# A nanobody against homoserine O-acetyltransferase

A phenylalanine on a target helix marks the centre of this site, with charged residues along the same helix and a partly hydrophobic loop beside it. The target is homoserine O-acetyltransferase from the Terrabacteria group, and the binder is a 123-residue nanobody (VHH). All structures and binding effects here are computed, and none is measured.

Target sequence: MYYHYGVPKYLLEKKLFGVFPHKSIDRFHPMMRGLDDVFYVPHSRHTEIRMEDIAKVKDLQILSYSEMAGVHLISDMDCRNFFLTGHSEYDQDTLAKEYFRDADKGLDIDLPYGYFPNDDVNMLPIVKWRSAANLFFTNWLNYFVYQRTPYDLTNSLQ

Starting binder: ELQLVESGGGLVQAGGSLTVSCAASGFTVSTAYMGWSRQAPGKERELVAMILPYLGTDYADTVEGRFTISRDNAKNTLYLQMNSLKPEDTAMYYCVAIVQTLIGGRNKVNRYWGQGTQVTVSG

Numbering runs sequentially along each chain and follows no antibody scheme. In the starting model, binder residues Tyr33, Met50, Val96 and Ile98 surround that phenylalanine, Phe100. Framework residues Ser37, Arg45 and Trp113 make polar contacts with target Asp104. Each trial places a mutation in the parent, meaning the best design so far, and is judged against it.

## CDR2 and CDR1 along the helix and loop

Consider Tyr54Val in CDR2, which is predicted to improve binding. The tyrosine only grazes target Asn122 and Leu124, whereas valine sits against both. Binder Thr31 also gains a backbone hydrogen bond to target Asn122, and binder Leu55 reaches target Pro125. The smaller side chain may let this edge of the binder settle closer to the target loop. Val54 is carried forward.

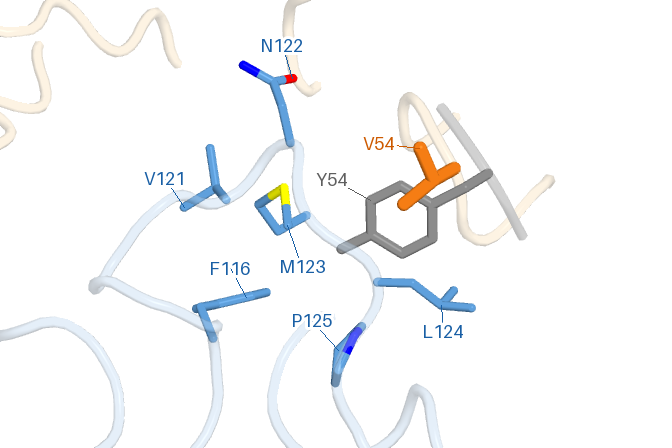
Tyr54Val, with the old side chain in gray, the new one in orange, and target residues including Asn122, Leu124 and Pro125 in blue. Here and below, any dashes link polar atoms that lie close in one sampled model; the text goes by what most predictions agree on, which may be fewer bonds.

Introduced into CDR2, Met50Val gives a predicted affinity that is severely compromised. Methionine lies against target Lys97, Phe100 and Arg101, and with valine the binder has no reliable modelled placement. A short, branched side chain probably cannot follow the aromatic ring and the aliphatic stems of the basic residues as methionine does. The parent keeps Met50.

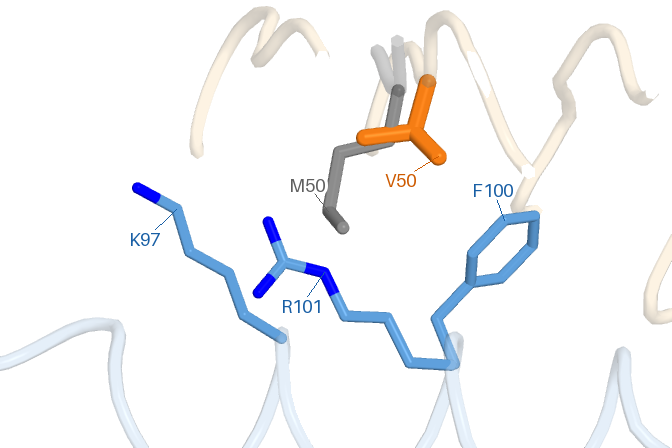
Met50Val beside target Lys97, Phe100 and Arg101.

In silico, Leu55His in CDR2 should lower affinity for the target. Leucine spans target Gln92, Asp93, Leu124 and Pro125, where the start of the helix meets the loop. The histidine variant has no dependable bound structure, so a poor fit of its flat, polar ring is only an inference. Leu55 stays.

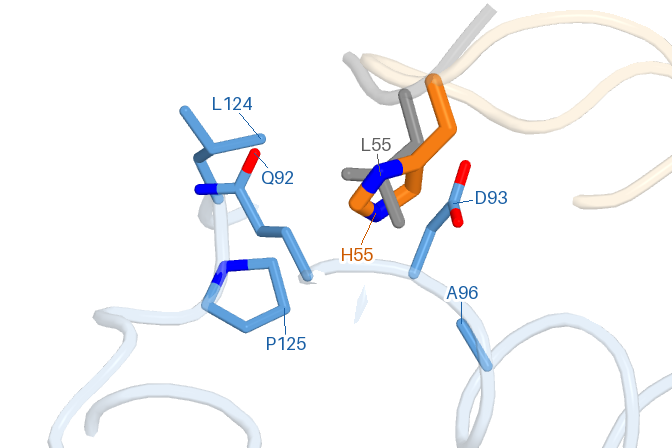
Leu55His among target Gln92, Asp93, Ala96, Leu124 and Pro125.

For Tyr33Val in CDR1, the affinity prediction is a decline from the parent. Tyrosine contacts target Phe100, Phe116 and Val121 and hydrogen-bonds to the Val121 backbone. The variant cannot be placed with confidence, but valine is plausibly too short to reach across this hydrophobic cluster. The mutation is dropped.

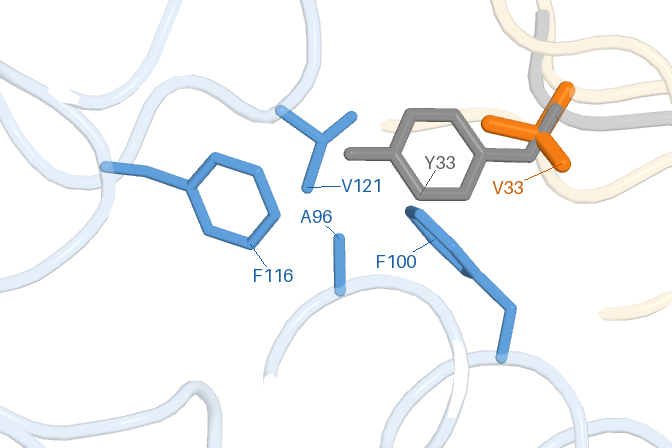
Tyr33Val facing target Ala96, Phe100, Phe116 and Val121.

As a result of Asp58Lys in CDR2, much predicted affinity is lost. Aspartate rests against target Lys97 and forms salt bridges with Lys97 and Arg101. The variant's binding geometry is uncertain, though repulsion between the new lysine and this basic patch is a likely cause. Asp58 is retained.

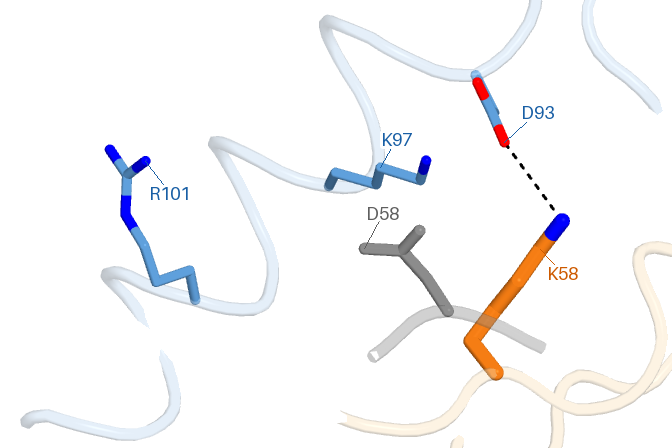
Asp58Lys near target Asp93, Lys97 and Arg101.

## CDR3 at the end of the helix

Consider Arg111Thr in CDR3, which is expected to improve binding. Arginine contacts target Ala103 and hydrogen-bonds to the backbone of target Leu107, while threonine merely brushes Ala103. Elsewhere, binder Tyr33 gains packing with target Ala96, binder Arg45 gains packing with target Asp104, and binder Gln100 trades a hydrogen bond to the target Asp119 backbone for one to Asp120. Binder Val54 loses its contact with target Asn122.

The local contacts do not explain the gain, although removing a long side chain may let the rest of the interface seat better. Thr111 joins Val54 in the parent.

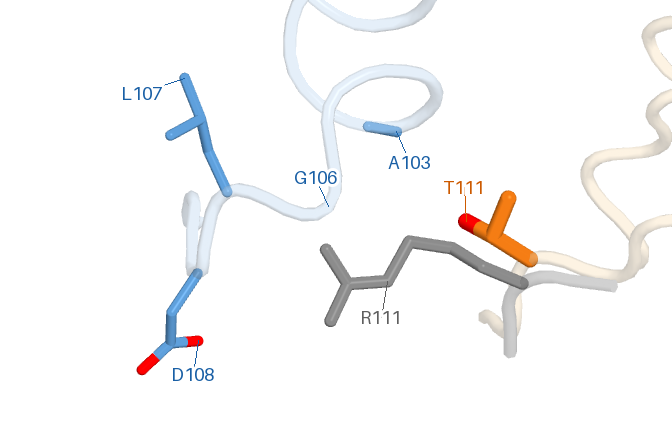
Arg111Thr beside target Ala103, Gly106, Leu107 and Asp108.

Introduced into CDR3, Val96Tyr gives a computed affinity that is greatly reduced. Valine sits directly against target Phe100, and the tyrosine variant yields no trustworthy complex. There is probably too little room for a large ring so near the centre of the interface. Val96 stays.

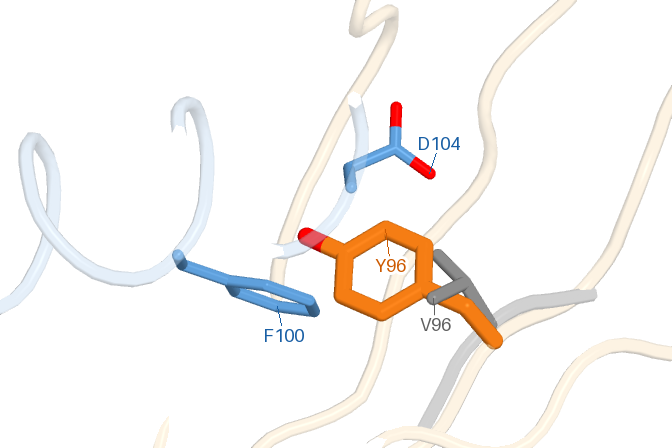
Val96Tyr, with the variant laid onto the parent's pose, near target Phe100 and Asp104.

## The CDR2 face

In silico, Leu55Asn should lower affinity. Leucine's contacts with target Gln92, Asp93, Leu124 and Pro125 disappear, and asparagine finds no lasting partner. Binder Tyr33 also loses its hydrogen bond to the target Val121 backbone, while binder Leu52 and Ile98 come away from target Phe100 and Ala103, respectively. This suggests that leucine helps anchor the wider interface in a way a polar amide cannot. The parent is unchanged.

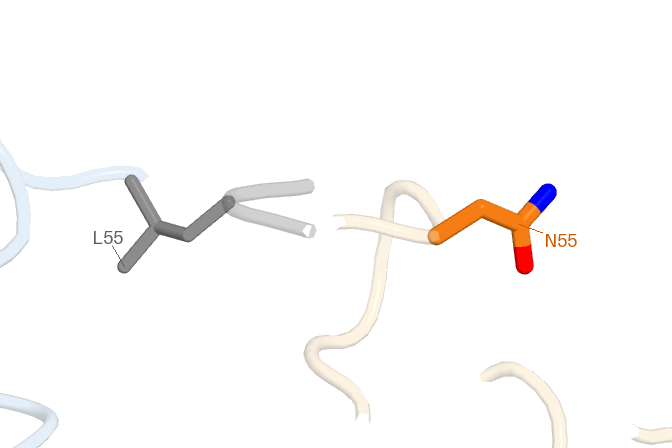
Leu55Asn, with the parent laid onto the new pose and no target residue close enough to be drawn.

For Met50Tyr, the affinity prediction is a steep decline from the parent. Methionine here lies against target Lys97 and Phe100, and the variant has no well-defined bound position. Tyrosine offers plenty of nonpolar surface, but its rigid ring probably cannot adapt to a space that suits a slender, flexible chain. Met50 is kept.

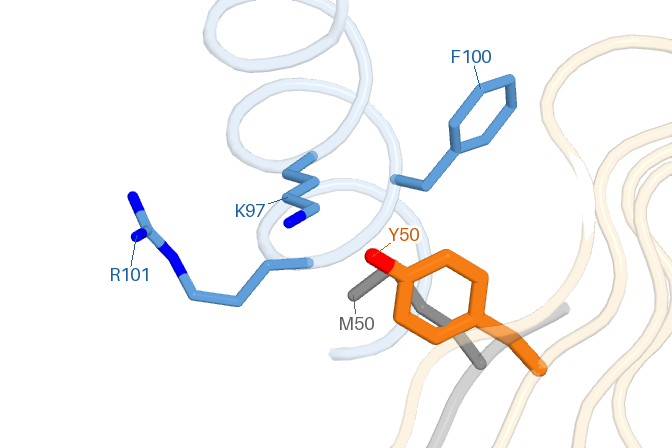
Met50Tyr beside target Lys97, Phe100 and Arg101.

As a result of Leu55His, now in the parent carrying Thr111, a great deal of predicted affinity is lost. The mutation again removes the leucine that bridges target Gln92 and Asp93 to Leu124 and Pro125, and again the complex is uncertain. The contacts do not show why the penalty is larger in this background. Leucine remains.

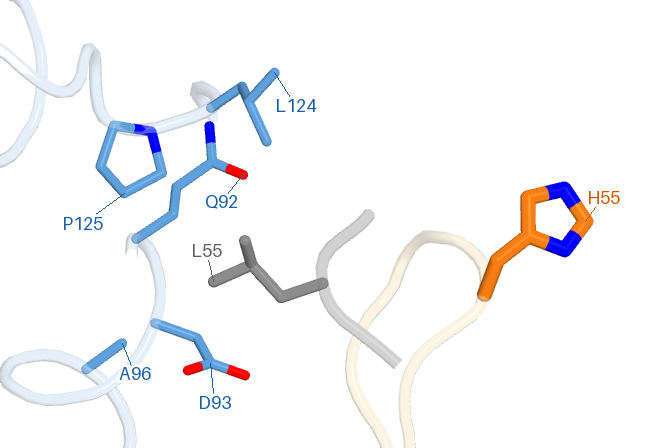
Leu55His, with the variant laid onto the parent's pose, among target Gln92, Asp93, Leu124 and Pro125.

## The CDR3 rim

Consider Val109Asp in CDR3, which is predicted to leave binding about the same. Valine touches target Leu111, whereas aspartate makes no persistent contact. Binder Gln100 gives up its contacts with target Asp120 and hydrogen-bonds to the Asp119 backbone. Binder Asn107 gains packing with target Tyr99 and moves its hydrogen bond from the backbone of target Asn118 to that of Ile109. These exchanges may offset the lost hydrophobic contact, or that contact may contribute little. The parent keeps Val109.

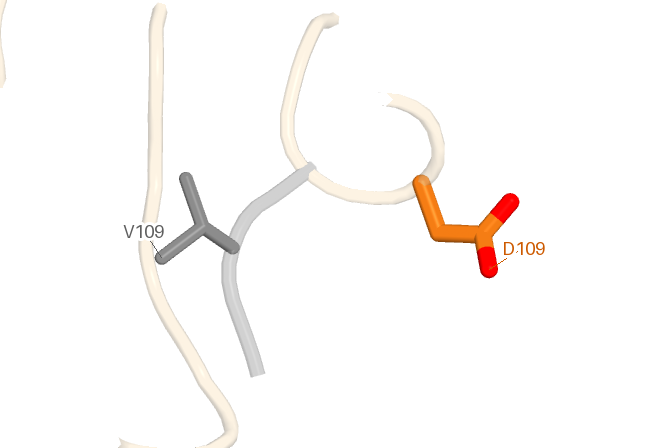
Val109Asp, with the parent laid onto the new pose and no target residue near enough to be drawn.

## Around target Phe100

Introduced into the current parent, Tyr33Val gives a modelled affinity that is again compromised. Tyrosine reaches target Ala96, Phe100, Phe116 and Val121 and bonds to the Val121 backbone, but valine reaches only Phe100. Binder Val96 also loses target Phe100, and binder Ile98 loses target Tyr99 and Ala103. New contacts from binder Pro53 to target Asn122 and from binder Gln100 to the target Asp119 backbone apparently cannot make up for the thinner core packing. The mutation is not kept.

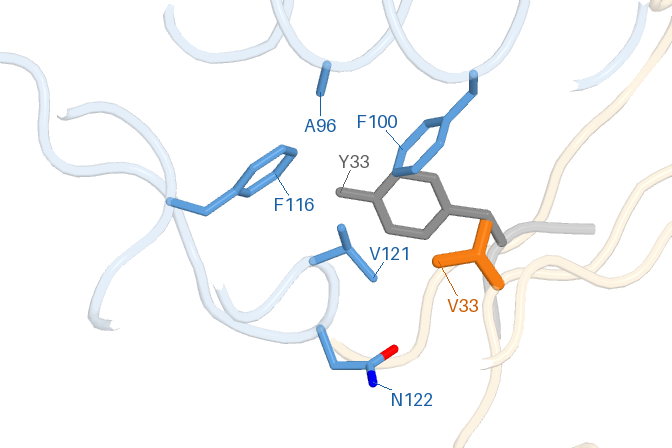
Tyr33Val with target Ala96, Phe100, Phe116, Val121 and Asn122.

In silico, Gly35Arg in CDR1 should lower affinity sharply. Glycine makes only glancing contact with target Phe100, and the arginine variant cannot be positioned reliably. Although target Asp104 offers an opposite charge nearby, the absence of a side chain here probably leaves room for the target helix. Gly35 stays.

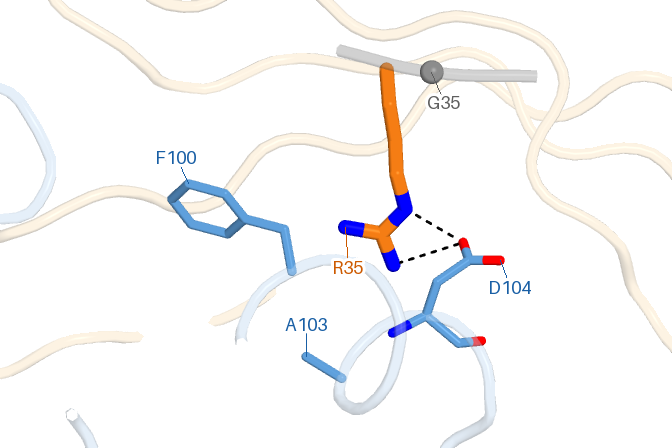
Gly35Arg near target Phe100, Ala103 and Asp104.

For Met50Arg in CDR2, the affinity prediction is a large decline from the parent. Methionine's packing against target Lys97 and Phe100 gives way to an uncertain complex. Arginine is long and flexible too, but it would bring a bulky, positive tip close to target Lys97 and Arg101. Together with the valine and tyrosine results, this suggests that the position needs reach, a slim shape and no positive charge. Met50 is retained.

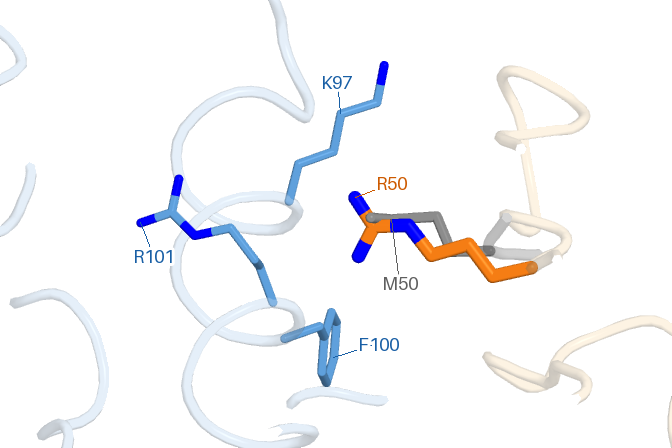
Met50Arg beside target Lys97, Phe100 and Arg101.

As a result of Tyr33Met in CDR1, a great deal of predicted affinity is gained. Methionine keeps the contacts with target Phe100, Phe116 and Val121, while giving up Ala96 and the hydrogen bond to the Val121 backbone. Binder Pro53 now meets target Val121 and Asn122, and binder Val54 regains Asn122.

Methionine seems to supply the reach that valine lacks, with less bulk than tyrosine, which may let CDR2 close onto the target loop. The tyrosine's hydrogen bond is dispensable in this model. Met33 joins Val54 and Thr111 in the parent.

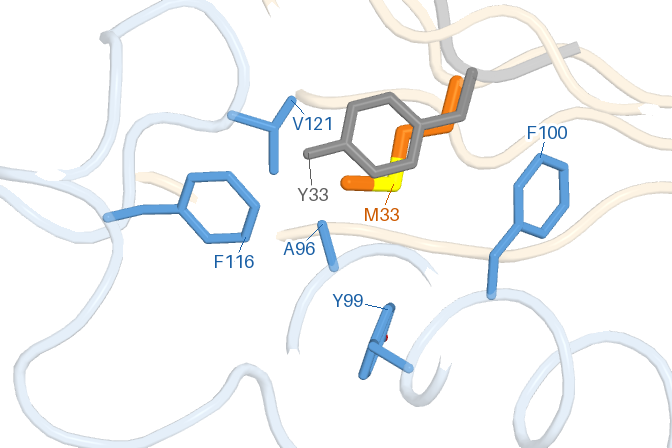
Tyr33Met facing target Ala96, Tyr99, Phe100, Phe116 and Val121.

## CDR2 against the target loop

Consider Leu52His in CDR2, which is predicted to worsen binding. Leucine rests on target Phe100, whereas histidine hydrogen-bonds to the target Val121 backbone and touches Asn122. Binder Leu47, Pro53 and Val54 lose contact with target Asp104, Val121 and Asn122, respectively, and binder Asp58 comes close to the like-charged target Asp93. The new hydrogen bond seems a poor exchange for the lost packing and possible repulsion. Leu52 stays.

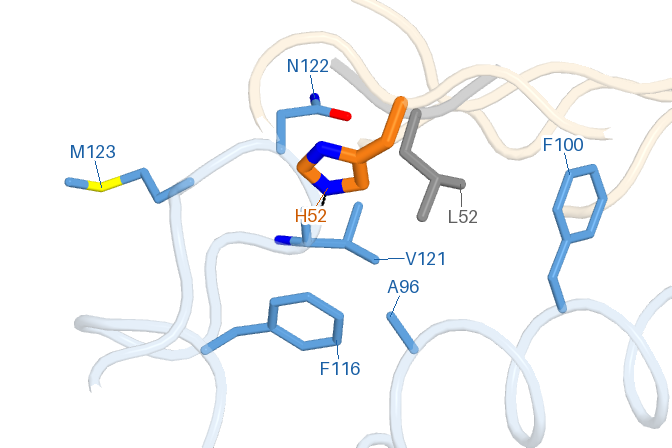
Leu52His near target Phe100, Phe116, Val121 and Asn122.

Introduced into the binder, Leu55Ile gives a predicted affinity that is reduced. Isoleucine keeps target Pro125 but loses Gln92, Asp93 and Leu124. Binder Val54 picks up target Met123, and binder Asn107 swaps packing against target Asp120 for a hydrogen bond to the Asp119 backbone. Because isoleucine matches leucine in size and is similarly hydrophobic, the position of the branch probably matters, beyond any polarity penalty with histidine and asparagine. The parent keeps Leu55.

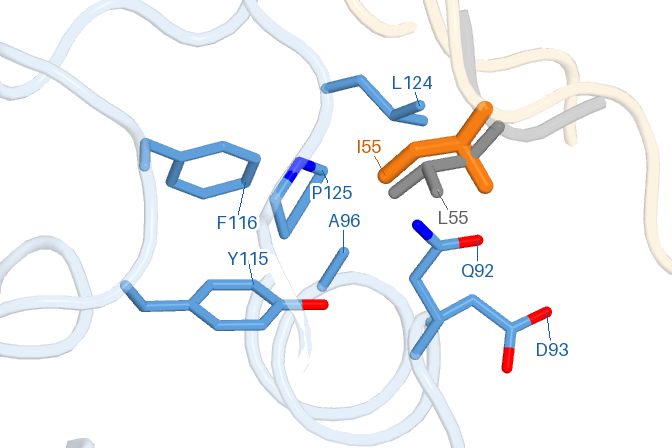
Leu55Ile among target residues including Gln92, Asp93, Leu124 and Pro125.

## The whole interface

The best design in the series carries Tyr33Met, Tyr54Val and Arg111Thr. It is predicted to bind far better than the starting binder, and its interface is modelled with confidence.

Final binder: ELQLVESGGGLVQAGGSLTVSCAASGFTVSTAMMGWSRQAPGKERELVAMILPVLGTDYADTVEGRFTISRDNAKNTLYLQMNSLKPEDTAMYYCVAIVQTLIGGRNKVNTYWGQGTQVTVSG

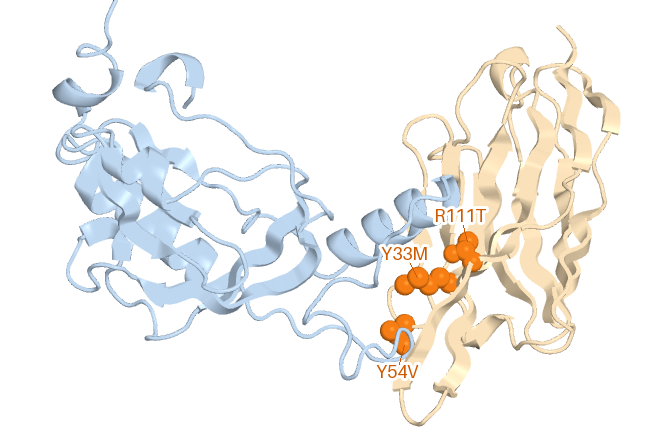
The final complex, with the target in pale blue, the binder in pale orange and the side chains that differ from the start as orange spheres.

The predictions favor a closely fitted nonpolar surface around target Phe100, formed by binder Met33, Leu47, Met50, Leu52, Val96 and Ile98. Of the residues tried, methionine suits binder positions 33 and 50 best, with valine apparently too short and tyrosine too bulky. Position 52 favors leucine over histidine, and positions 35 and 96 favor staying small. Against the target loop, the preferred pair is a compact valine at binder position 54 and leucine at 55, where even isoleucine falls short.

Around this core, the models favor an acidic residue at binder position 58, facing target Lys97, and threonine over arginine at 111. Binder Ser37, Arg45 and Trp113 hold target Asp104, while binder Thr31, Gln100 and Asn107 hydrogen-bond to the target loop, although no trial tests these positions. Binder position 109 tolerates aspartate without benefit.

The changes to avoid, according to the predictions, are positive charge at binder positions 50 and 58, large side chains at 35 and 96, and polar replacements for the leucines at 52 and 55. At the centre of this site, well-fitted hydrophobic packing appears to count for more than an added hydrogen bond.